Antibody Fv variants against a bacterial LSM domain protein

A tryptophan on a helix is the most distinctive residue of this site on the target, a bacterial LSM domain protein. The site also takes in strands with charged and nonpolar side chains, and acidic loop residues.

Target: MSKQLWNYLRSRVQVVTSDGKVIKGFVTDFIDEMDNDEQDEITILIDNPSPDEPTEISLFESEIISIKAIS

Starting Fv: VH: EVQLVQSGAEVKKPGASVKVSCKASGYTFTDYFMHWVRQAPGQGLEWIGWIFPKYGSTTYRRKFQGRVTMTADTSTSTVYMELSSLRSEDTAVYYCAREMEGTKGQFLDYWGQGTLVTVSS VL: DVQVTQSPSSLSASVGDRVTITCRSSQSISEKYLPWFLSWYLHKPGKAPQLLIYEVSKLQSGVPDRFSGSGSGTDFTLTISSLQPEDFATYYCQQGYGKTNTFGQGTKVEIK

Predicted complex (target, then binder):
């Protein structure tokens, strides 16, 4: 089931990952499956990252249970 | 009226650091990415990176990674770019520029007046 | 790294001439996405750069309609239909995609 991740490029989103985590952030990058030879992929700039956390995360479409734009 | 006003020209010695400020007005400061772009004498425009002022999140071009730090002060609507370990090649006019909202591309619709940084021994 | 290559590096022209500048992206993304990321800027010495065109062909507010943009695939053009005295400047294309932002090397338009 396509989530059409392209639509979220340069949008603020809430994502539920396949392992159940909830991530809020800003989608800074989109890579089409044709360009990475894998799956459609987004990179999210994470809201308020702690000093010990990555500032961003990249997710393949299969790692995303749900995604929605938020304000 | 959107305005970006930068700090004045700087003269530095090799090995020093410089911190350039860019004060924004006329829009909601925290809603827009701010970019830094420079132009060395006789050269084209060179992108340095961006900051998202709401969270202080940054991305830098790889060649500047480790030497550049961008920060934002939301109470004064001001971004700063600090460049360390200066070399003569860092002599340039440095611009802040606001990213246009609502596009998938990173288009720079308003620019500061530029800040000349001269690095000489 | 993404390369954005402009042609020509410089040109001489007279007021009233039609001027065409080209830009080629070396980005290896699907061509269908490239129009979303391509823009053109004008830059005069001692002044800030000015956005002219974004998303290939969209004219920025306040920019005269003698400026137009077009392109397909990896090749894009900026056209000035009738060059004016204030148009003598250096022009840059830009590709602002993902975590990188790249300007072309510039095209200087000089008075003949």
């Amino acid at each position: 089931m396509s989530k059409q991740l392209w639509n979220y490029l340069r949008s603020r989103v809430q994502v539920v990952t396949s392992d159940g985590k909830v991530i809020k952030g800003f989608v800074t990058d989109f890579i089409d499956e044709m360009d990475n030879d894998e799956q459609d992929e987004i990179t999210i700039l994470i809201d308020n990252p702690s000093p010990d956390e990555p500032t961003e995360i990249s997710l393949f479409e299969s790692e995303i249970i749900s995604i929605k734009a938020i304000s | 009226e959107v305005q970006l006003v930068q700090s004045g020209a700087e003269v530095k010695k090799p090995g020093a650091s410089v911190k350039v400020s860019c004060k924004a007005s006329g829009y909601t400061f925290t809603d827009y990415f701010m970019h830094w772009v420079r132009q060395a004498p006789g050269q084209g425009l060179e992108w340095i990176g961006w900051i998202f002022p709401k969270y202080g999140s940054t991305t830098y071009r790889r060649k500047f990674q480790g030497r550049v730090t961008m920060t934002a002060d939301t109470s004064t609507s001001t971004v700063y770019m600090e460049l360390s370990s200066l070399r003569s090649e860092d002599t340039a006019v440095y611009y802040c520029a606001r990213e246009m909202e609502g596009t998938k591309g990173q288009f720079l619709d308003y620019w500061g007046q530029g800040t000349l940084v001269t690095v000489s021994s | 790294d993404v390369q954005v290559t402009q042609s020509p590096s410089s040109l001489s022209a007279s007021v009233g001439d039609r001027v065409t500048i080209t830009c080629r992206s070396s980005q290896s993304i699907s061509e269908k996405y490239l129009p979303w990321f391509l823009s053109w800027y004008l830059h005069k010495p001692g002044k800030a750069p000015q956005l002219l065109i974004y998303e290939v062909s969209k004219l920025q507010s306040g920019v005269p309609d003698r400026f137009s943009g077009s392109g397909s695939g990896t090749d894009f053009t900026l056209t000035i239909s009738s060059l004016q005295p204030e148009d003598f400047a250096t022009y840059y294309c830009q590709q602002g995609y993902g975590k990188t932002n790249t300007f072309g090397q510039g095209t200087k338009v000089e008075i003949k």

All structures, and every judgment of whether a replacement helps, harms or preserves binding, come from computation rather than measurement. Numbering is sequential along each chain, and antibody residues are marked VH or VL.

Initially, VL Tyr33, VL Trp36, VL Phe37 and VH Lys104 surround that tryptophan, target Trp6. VH Glu99 forms a salt bridge with target Arg10, while CDR-H1 and CDR-H2 cover target Phe26, Thr28 and Leu45.

Round 1. With VH Tyr55Phe, VH Lys104Asn and VL Ser30Arg, predicted affinity falls far below that of the start. Originally, VH Tyr55 lies against target Asp47 and Asn48, VH Lys104 touches target Trp6 and Leu9, and the VL Ser30 backbone hydrogen-bonds to target Asp35. Asparagine may be too short to cover the tryptophan, but the variant has no reliable model to check this against.

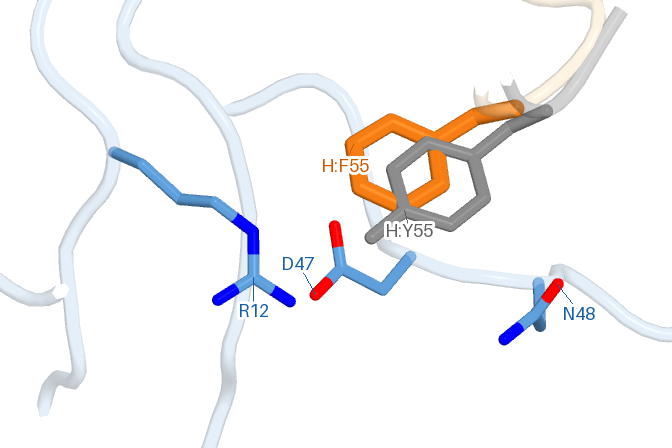
VH Tyr55Phe is overlaid on the earlier pose, with the old side chain gray, the new one orange and target Arg12, Asp47 and Asn48 blue. Each close-up shows one of several predicted models, with close polar atoms joined by dashes; only those that persist from model to model count as bonds in the text.

Round 2. The combination of VH Lys104Arg, VL Tyr33Leu and VL Tyr97Phe scores below the start. It removes the tyrosines that hydrogen-bond to target Asp32 and the Phe30 backbone, including a ring beside target Trp6. The new contacts are uncertain, and no single replacement can be blamed.

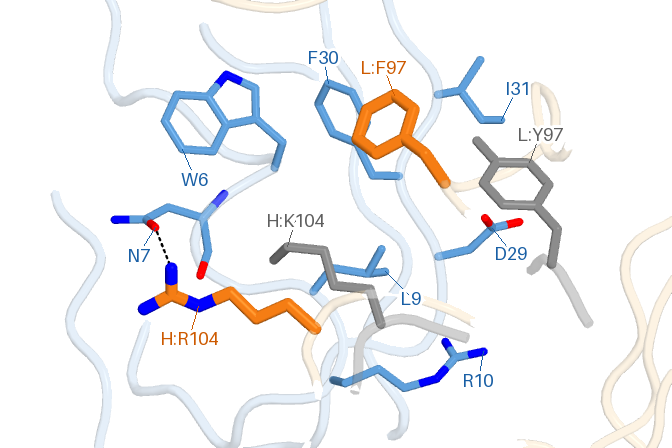
VH Lys104Arg and VL Tyr97Phe are shown with target Trp6, Leu9, Arg10 and Phe30.

Round 3. VH Tyr55Lys, VH Ser57Thr, VL Ser30Asn and VL Tyr33Trp yield a design expected to be a weaker binder than the start. The original residues meet target Leu45 and Asp47 on the VH side, and target Trp6, Phe30 and Asp35 on the VL side. Either patch could be disturbed, as the variant cannot be placed with confidence.

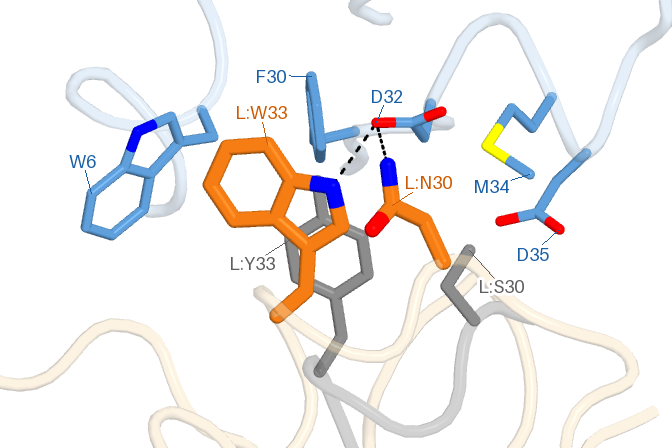
VL Tyr33Trp and VL Ser30Asn appear beside target Trp6, Phe30, Asp32 and Asp35.

Round 4. After VH Glu99Asp, VH Gln106Met and VL Ser30Thr, predicted affinity rises, making this the best design so far. VH Asp99 keeps the salt bridge to target Arg10, which VH residue 106 still only grazes. VL Thr30 retains the backbone hydrogen bond to target Asp35 and adds another. Elsewhere, the backbones of VH Met100 and VH Thr103 now bond to target Arg10, and VH Lys104 to the target Asn7 backbone. This richer polar network may explain the joint gain.

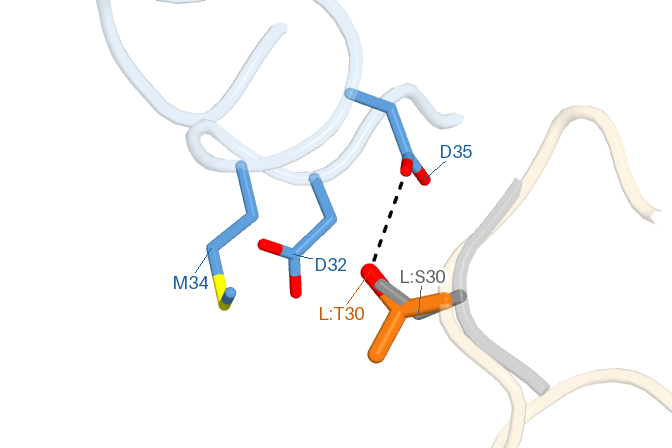
VL Ser30Thr is shown with target Asp32, Met34 and Asp35.

Round 5. VH Gly105Glu, in CDR-H3, scores far below the round 4 design. The glycine backbone hydrogen-bonds to target Arg10. Although glutamate complements arginine in charge, a side chain here may crowd or reshape the loop; no dependable pose emerges.

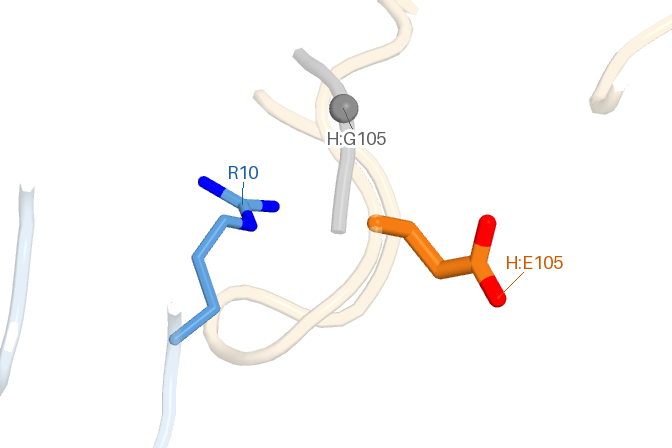
VH Gly105Glu is overlaid on the earlier pose beside target Arg10.

Round 6. With VL Tyr33Trp alone, predicted affinity falls sharply. This CDR-L1 tyrosine rests against target Trp6, Phe30 and Asp32 and hydrogen-bonds to the last. The variant's placement is unresolved, but the bulkier indole probably cannot reproduce that fit of ring and hydroxyl.

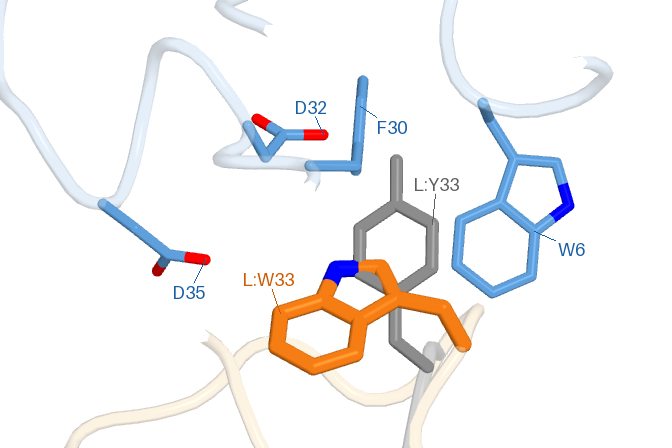
VL Tyr33Trp is overlaid on the earlier pose near target Trp6, Phe30 and Asp32.

Round 7. The framework replacement VL Phe37Asn is far inferior by the score. Phenylalanine covers target Trp6 and Leu9, a nonpolar surface that a small amide presumably suits poorly. The resulting complex is too uncertain to describe.

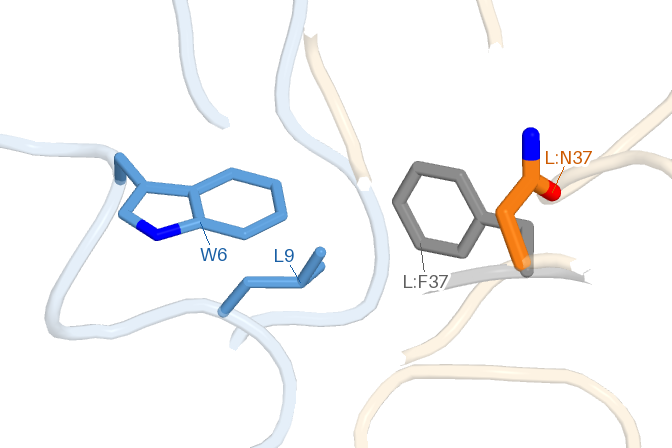
VL Phe37Asn is overlaid on the earlier pose with target Trp6 and Leu9.

Round 8. VH Met106Gln restores the starting residue and scores above the round 4 design, so it is carried forward. Both side chains only brush target Arg10. Meanwhile, VL Ile29 loses contact with target Asp35, and VL Tyr97 its bond to the target Phe30 backbone. The contacts do not explain the improvement.

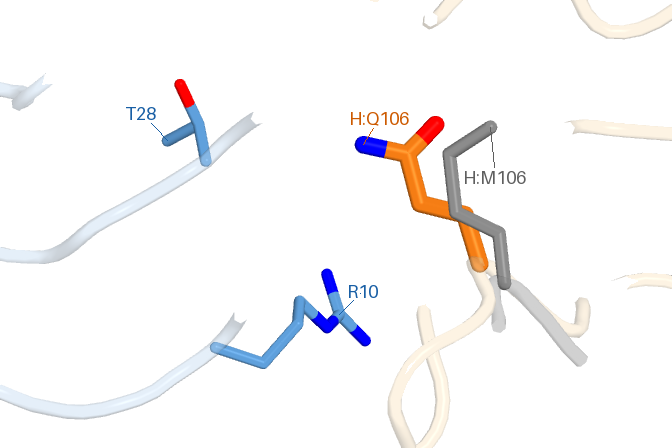
VH Met106Gln appears with target Arg10 and Thr28.

Round 9. With VH Phe33Ile, VH Asp99Glu, VL Lys32Asn and VL Tyr97Phe, predicted affinity is higher, and this becomes the best design so far. In CDR-L3, VL residue 97 trades hydrogen bonds to target Asp35 and the Asp32 backbone for nonpolar contact with target Leu9 and Phe30. VH residue 33 keeps target Phe26 but releases Thr28 and Leu45. VH Glu99 maintains the salt bridge, and VL residue 32 gives up a marginal contact with target Asp32. The pose shifts, bringing VH Phe52 and VH Tyr55 onto target Phe26, though also VH Lys54 near the like-charged target Arg12. Better nonpolar packing may be responsible, but no replacement is isolated.

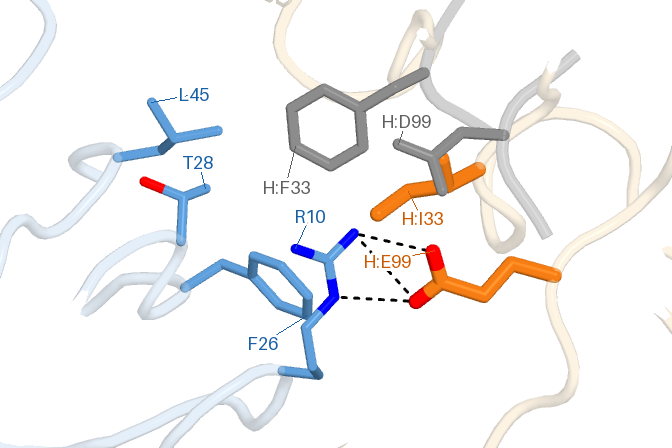
VH Phe33Ile and VH Asp99Glu are shown with target Arg10, Phe26, Thr28 and Leu45.

Round 10. VH Trp50Tyr, VH Phe52Leu, VH Ser57Phe and VH Glu99Arg together are expected to give a much weaker binder than the round 9 design. The original CDR-H2 residues touch target Thr28, Phe26 and Leu45, respectively, and VH Glu99 pairs with target Arg10. Repulsion between arginines is a plausible cause, though there is no trustworthy pose and the other replacements may contribute.

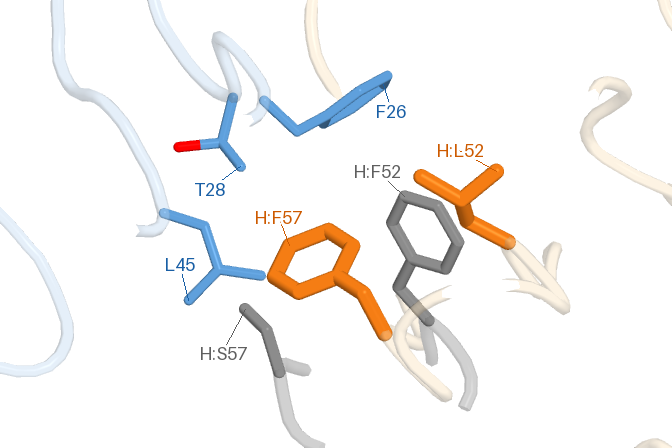
VH Ser57Phe and VH Phe52Leu appear beside target Phe26, Thr28 and Leu45.

Round 11. For VL Ile29Leu, VL Phe37Ile and VL Lys99Arg, predicted affinity is lower. VL Leu29 leaves target Asp32, while VL Ile37 loses target Leu9 and scarcely reaches Trp6. VL Arg99 exchanges a backbone hydrogen bond to target Asp29 for a bond to Thr28 and a salt bridge with Glu56, and VL Phe97 gains contact with target Trp6. These additions apparently fail to offset the losses.

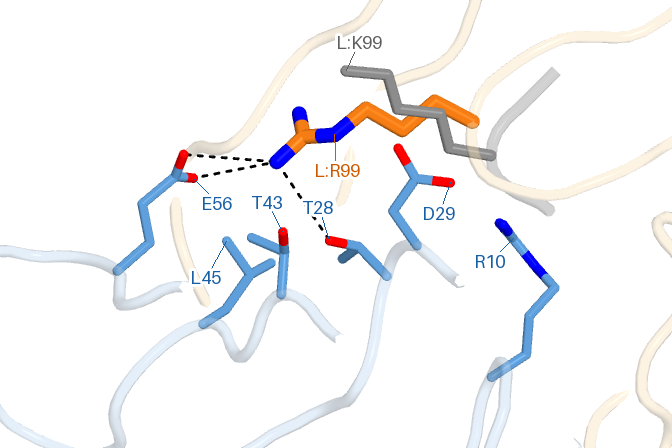
VL Lys99Arg is shown with target Thr28, Asp29 and Glu56.

Round 12. A variant carrying VL Tyr33Phe, VL Phe37Trp, VL Phe97Trp and VL Lys99Ala scores far below the best design so far. It deletes the hydroxyl that bonds to target Asp32, enlarges both rings beside target Leu9 and trims the side chain lying on target Asp29. Crowding and lost contacts may both matter, but the modelled arrangement is unreliable.

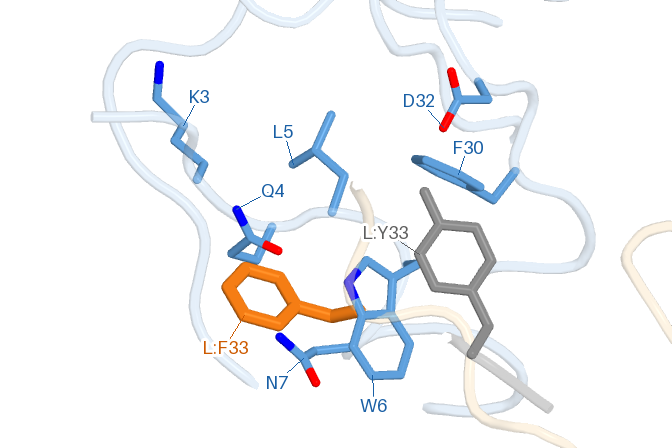
VL Tyr33Phe is overlaid on the earlier pose near target Trp6, Phe30 and Asp32.

Round 13. When CDR-H2 receives VH Trp50Tyr, VH Phe52His, VH Tyr55Phe and VH Ser57Lys, predicted affinity falls steeply. VH Tyr50 hydrogen-bonds to target Asp29 and the Thr28 backbone, and VH Lys57 pairs with target Glu56. However, VH residue 55 keeps only target Leu45, losing Phe26, Ile46 and its bond to Asp47. VH His52 hardly reaches target Phe26, and VH Ile33 leaves it for Arg10. The new polar contacts seem a poor exchange for covering this aromatic patch.

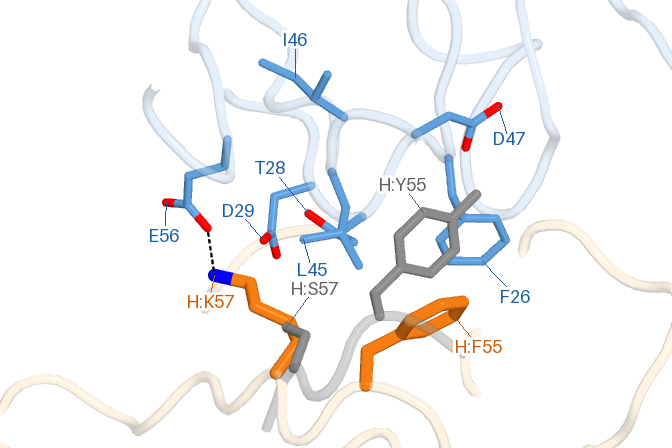
VH Tyr55Phe and VH Ser57Lys appear with target Phe26, Thr28, Leu45, Asp47 and Glu56.

Round 14. The set of VH Gly105Asp, VL Ile29His and VL Trp36Leu is greatly inferior by the score. VL His29 gains a hydrogen bond to target Asp35, but VH Asp105, like the glycine here, only skims target Arg10. VL residue 36 loses target Trp6, VL Phe37 loses target Leu9, and VH Trp50 loses target Thr28. The reduced packing probably outweighs the new bond.

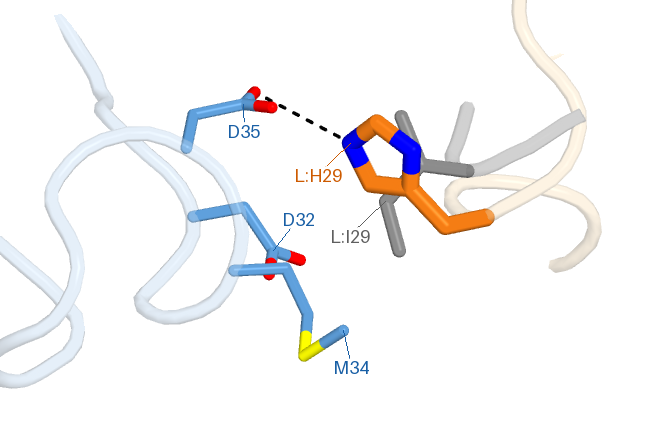
VL Ile29His is shown with target Asp32, Met34 and Asp35.

Round 15. VL Ile29Phe leaves predicted affinity about unchanged and is not carried forward. The ring keeps the contact with target Asp32 and extends to Met34 and Asp35, suggesting that extra coverage of this acidic stretch adds little.

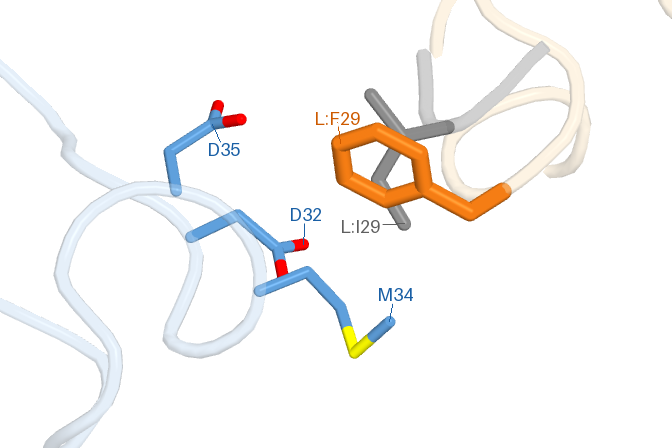
VL Ile29Phe appears beside target Asp32, Met34 and Asp35.

The best design overall comes from round 9. It differs from the start by VH Phe33Ile, VL Ser30Thr, VL Lys32Asn and VL Tyr97Phe, and has a confidently modelled interface and far higher predicted affinity.

Final Fv: VH: EVQLVQSGAEVKKPGASVKVSCKASGYTFTDYIMHWVRQAPGQGLEWIGWIFPKYGSTTYRRKFQGRVTMTADTSTSTVYMELSSLRSEDTAVYYCAREMEGTKGQFLDYWGQGTLVTVSS VL: DVQVTQSPSSLSASVGDRVTITCRSSQSITENYLPWFLSWYLHKPGKAPQLLIYEVSKLQSGVPDRFSGSGSGTDFTLTISSLQPEDFATYYCQQGFGKTNTFGQGTKVEIK

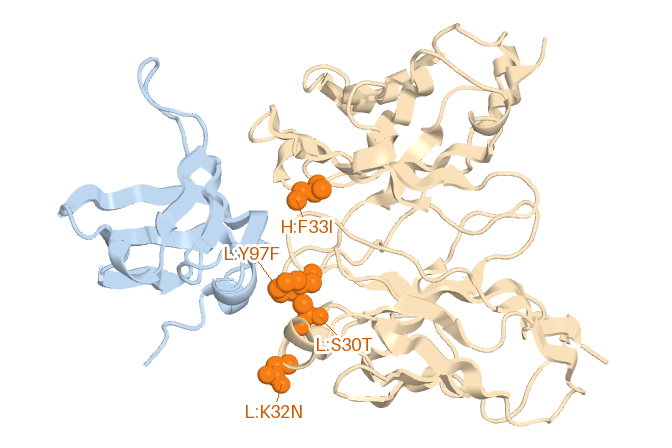
The final complex shows the target in pale blue and the Fv in pale orange, with side chains that differ from the start as orange spheres.

The predictions favor aromatic cover for target Trp6, Leu9 and Phe30, supplied by VL Tyr33, VL Trp36, VL Phe37 and VL Phe97. Single replacements support VL Tyr33 and VL Phe37 most directly. Near target Arg10, they favor glycine at VH 105, glutamine over methionine at VH 106 and, less directly, an acid at VH 99. Grouped replacements also point to keeping VH Ile33, VH Phe52 and VH Tyr55 on target Phe26, and VH Trp50 on target Thr28. VL 29 accepts either isoleucine or phenylalanine. The predictions disfavor tryptophan at VL 33, smaller side chains at VL 37, acids at VH 105, probably a positive charge at VH 99, and new polar contacts gained at the expense of nonpolar packing.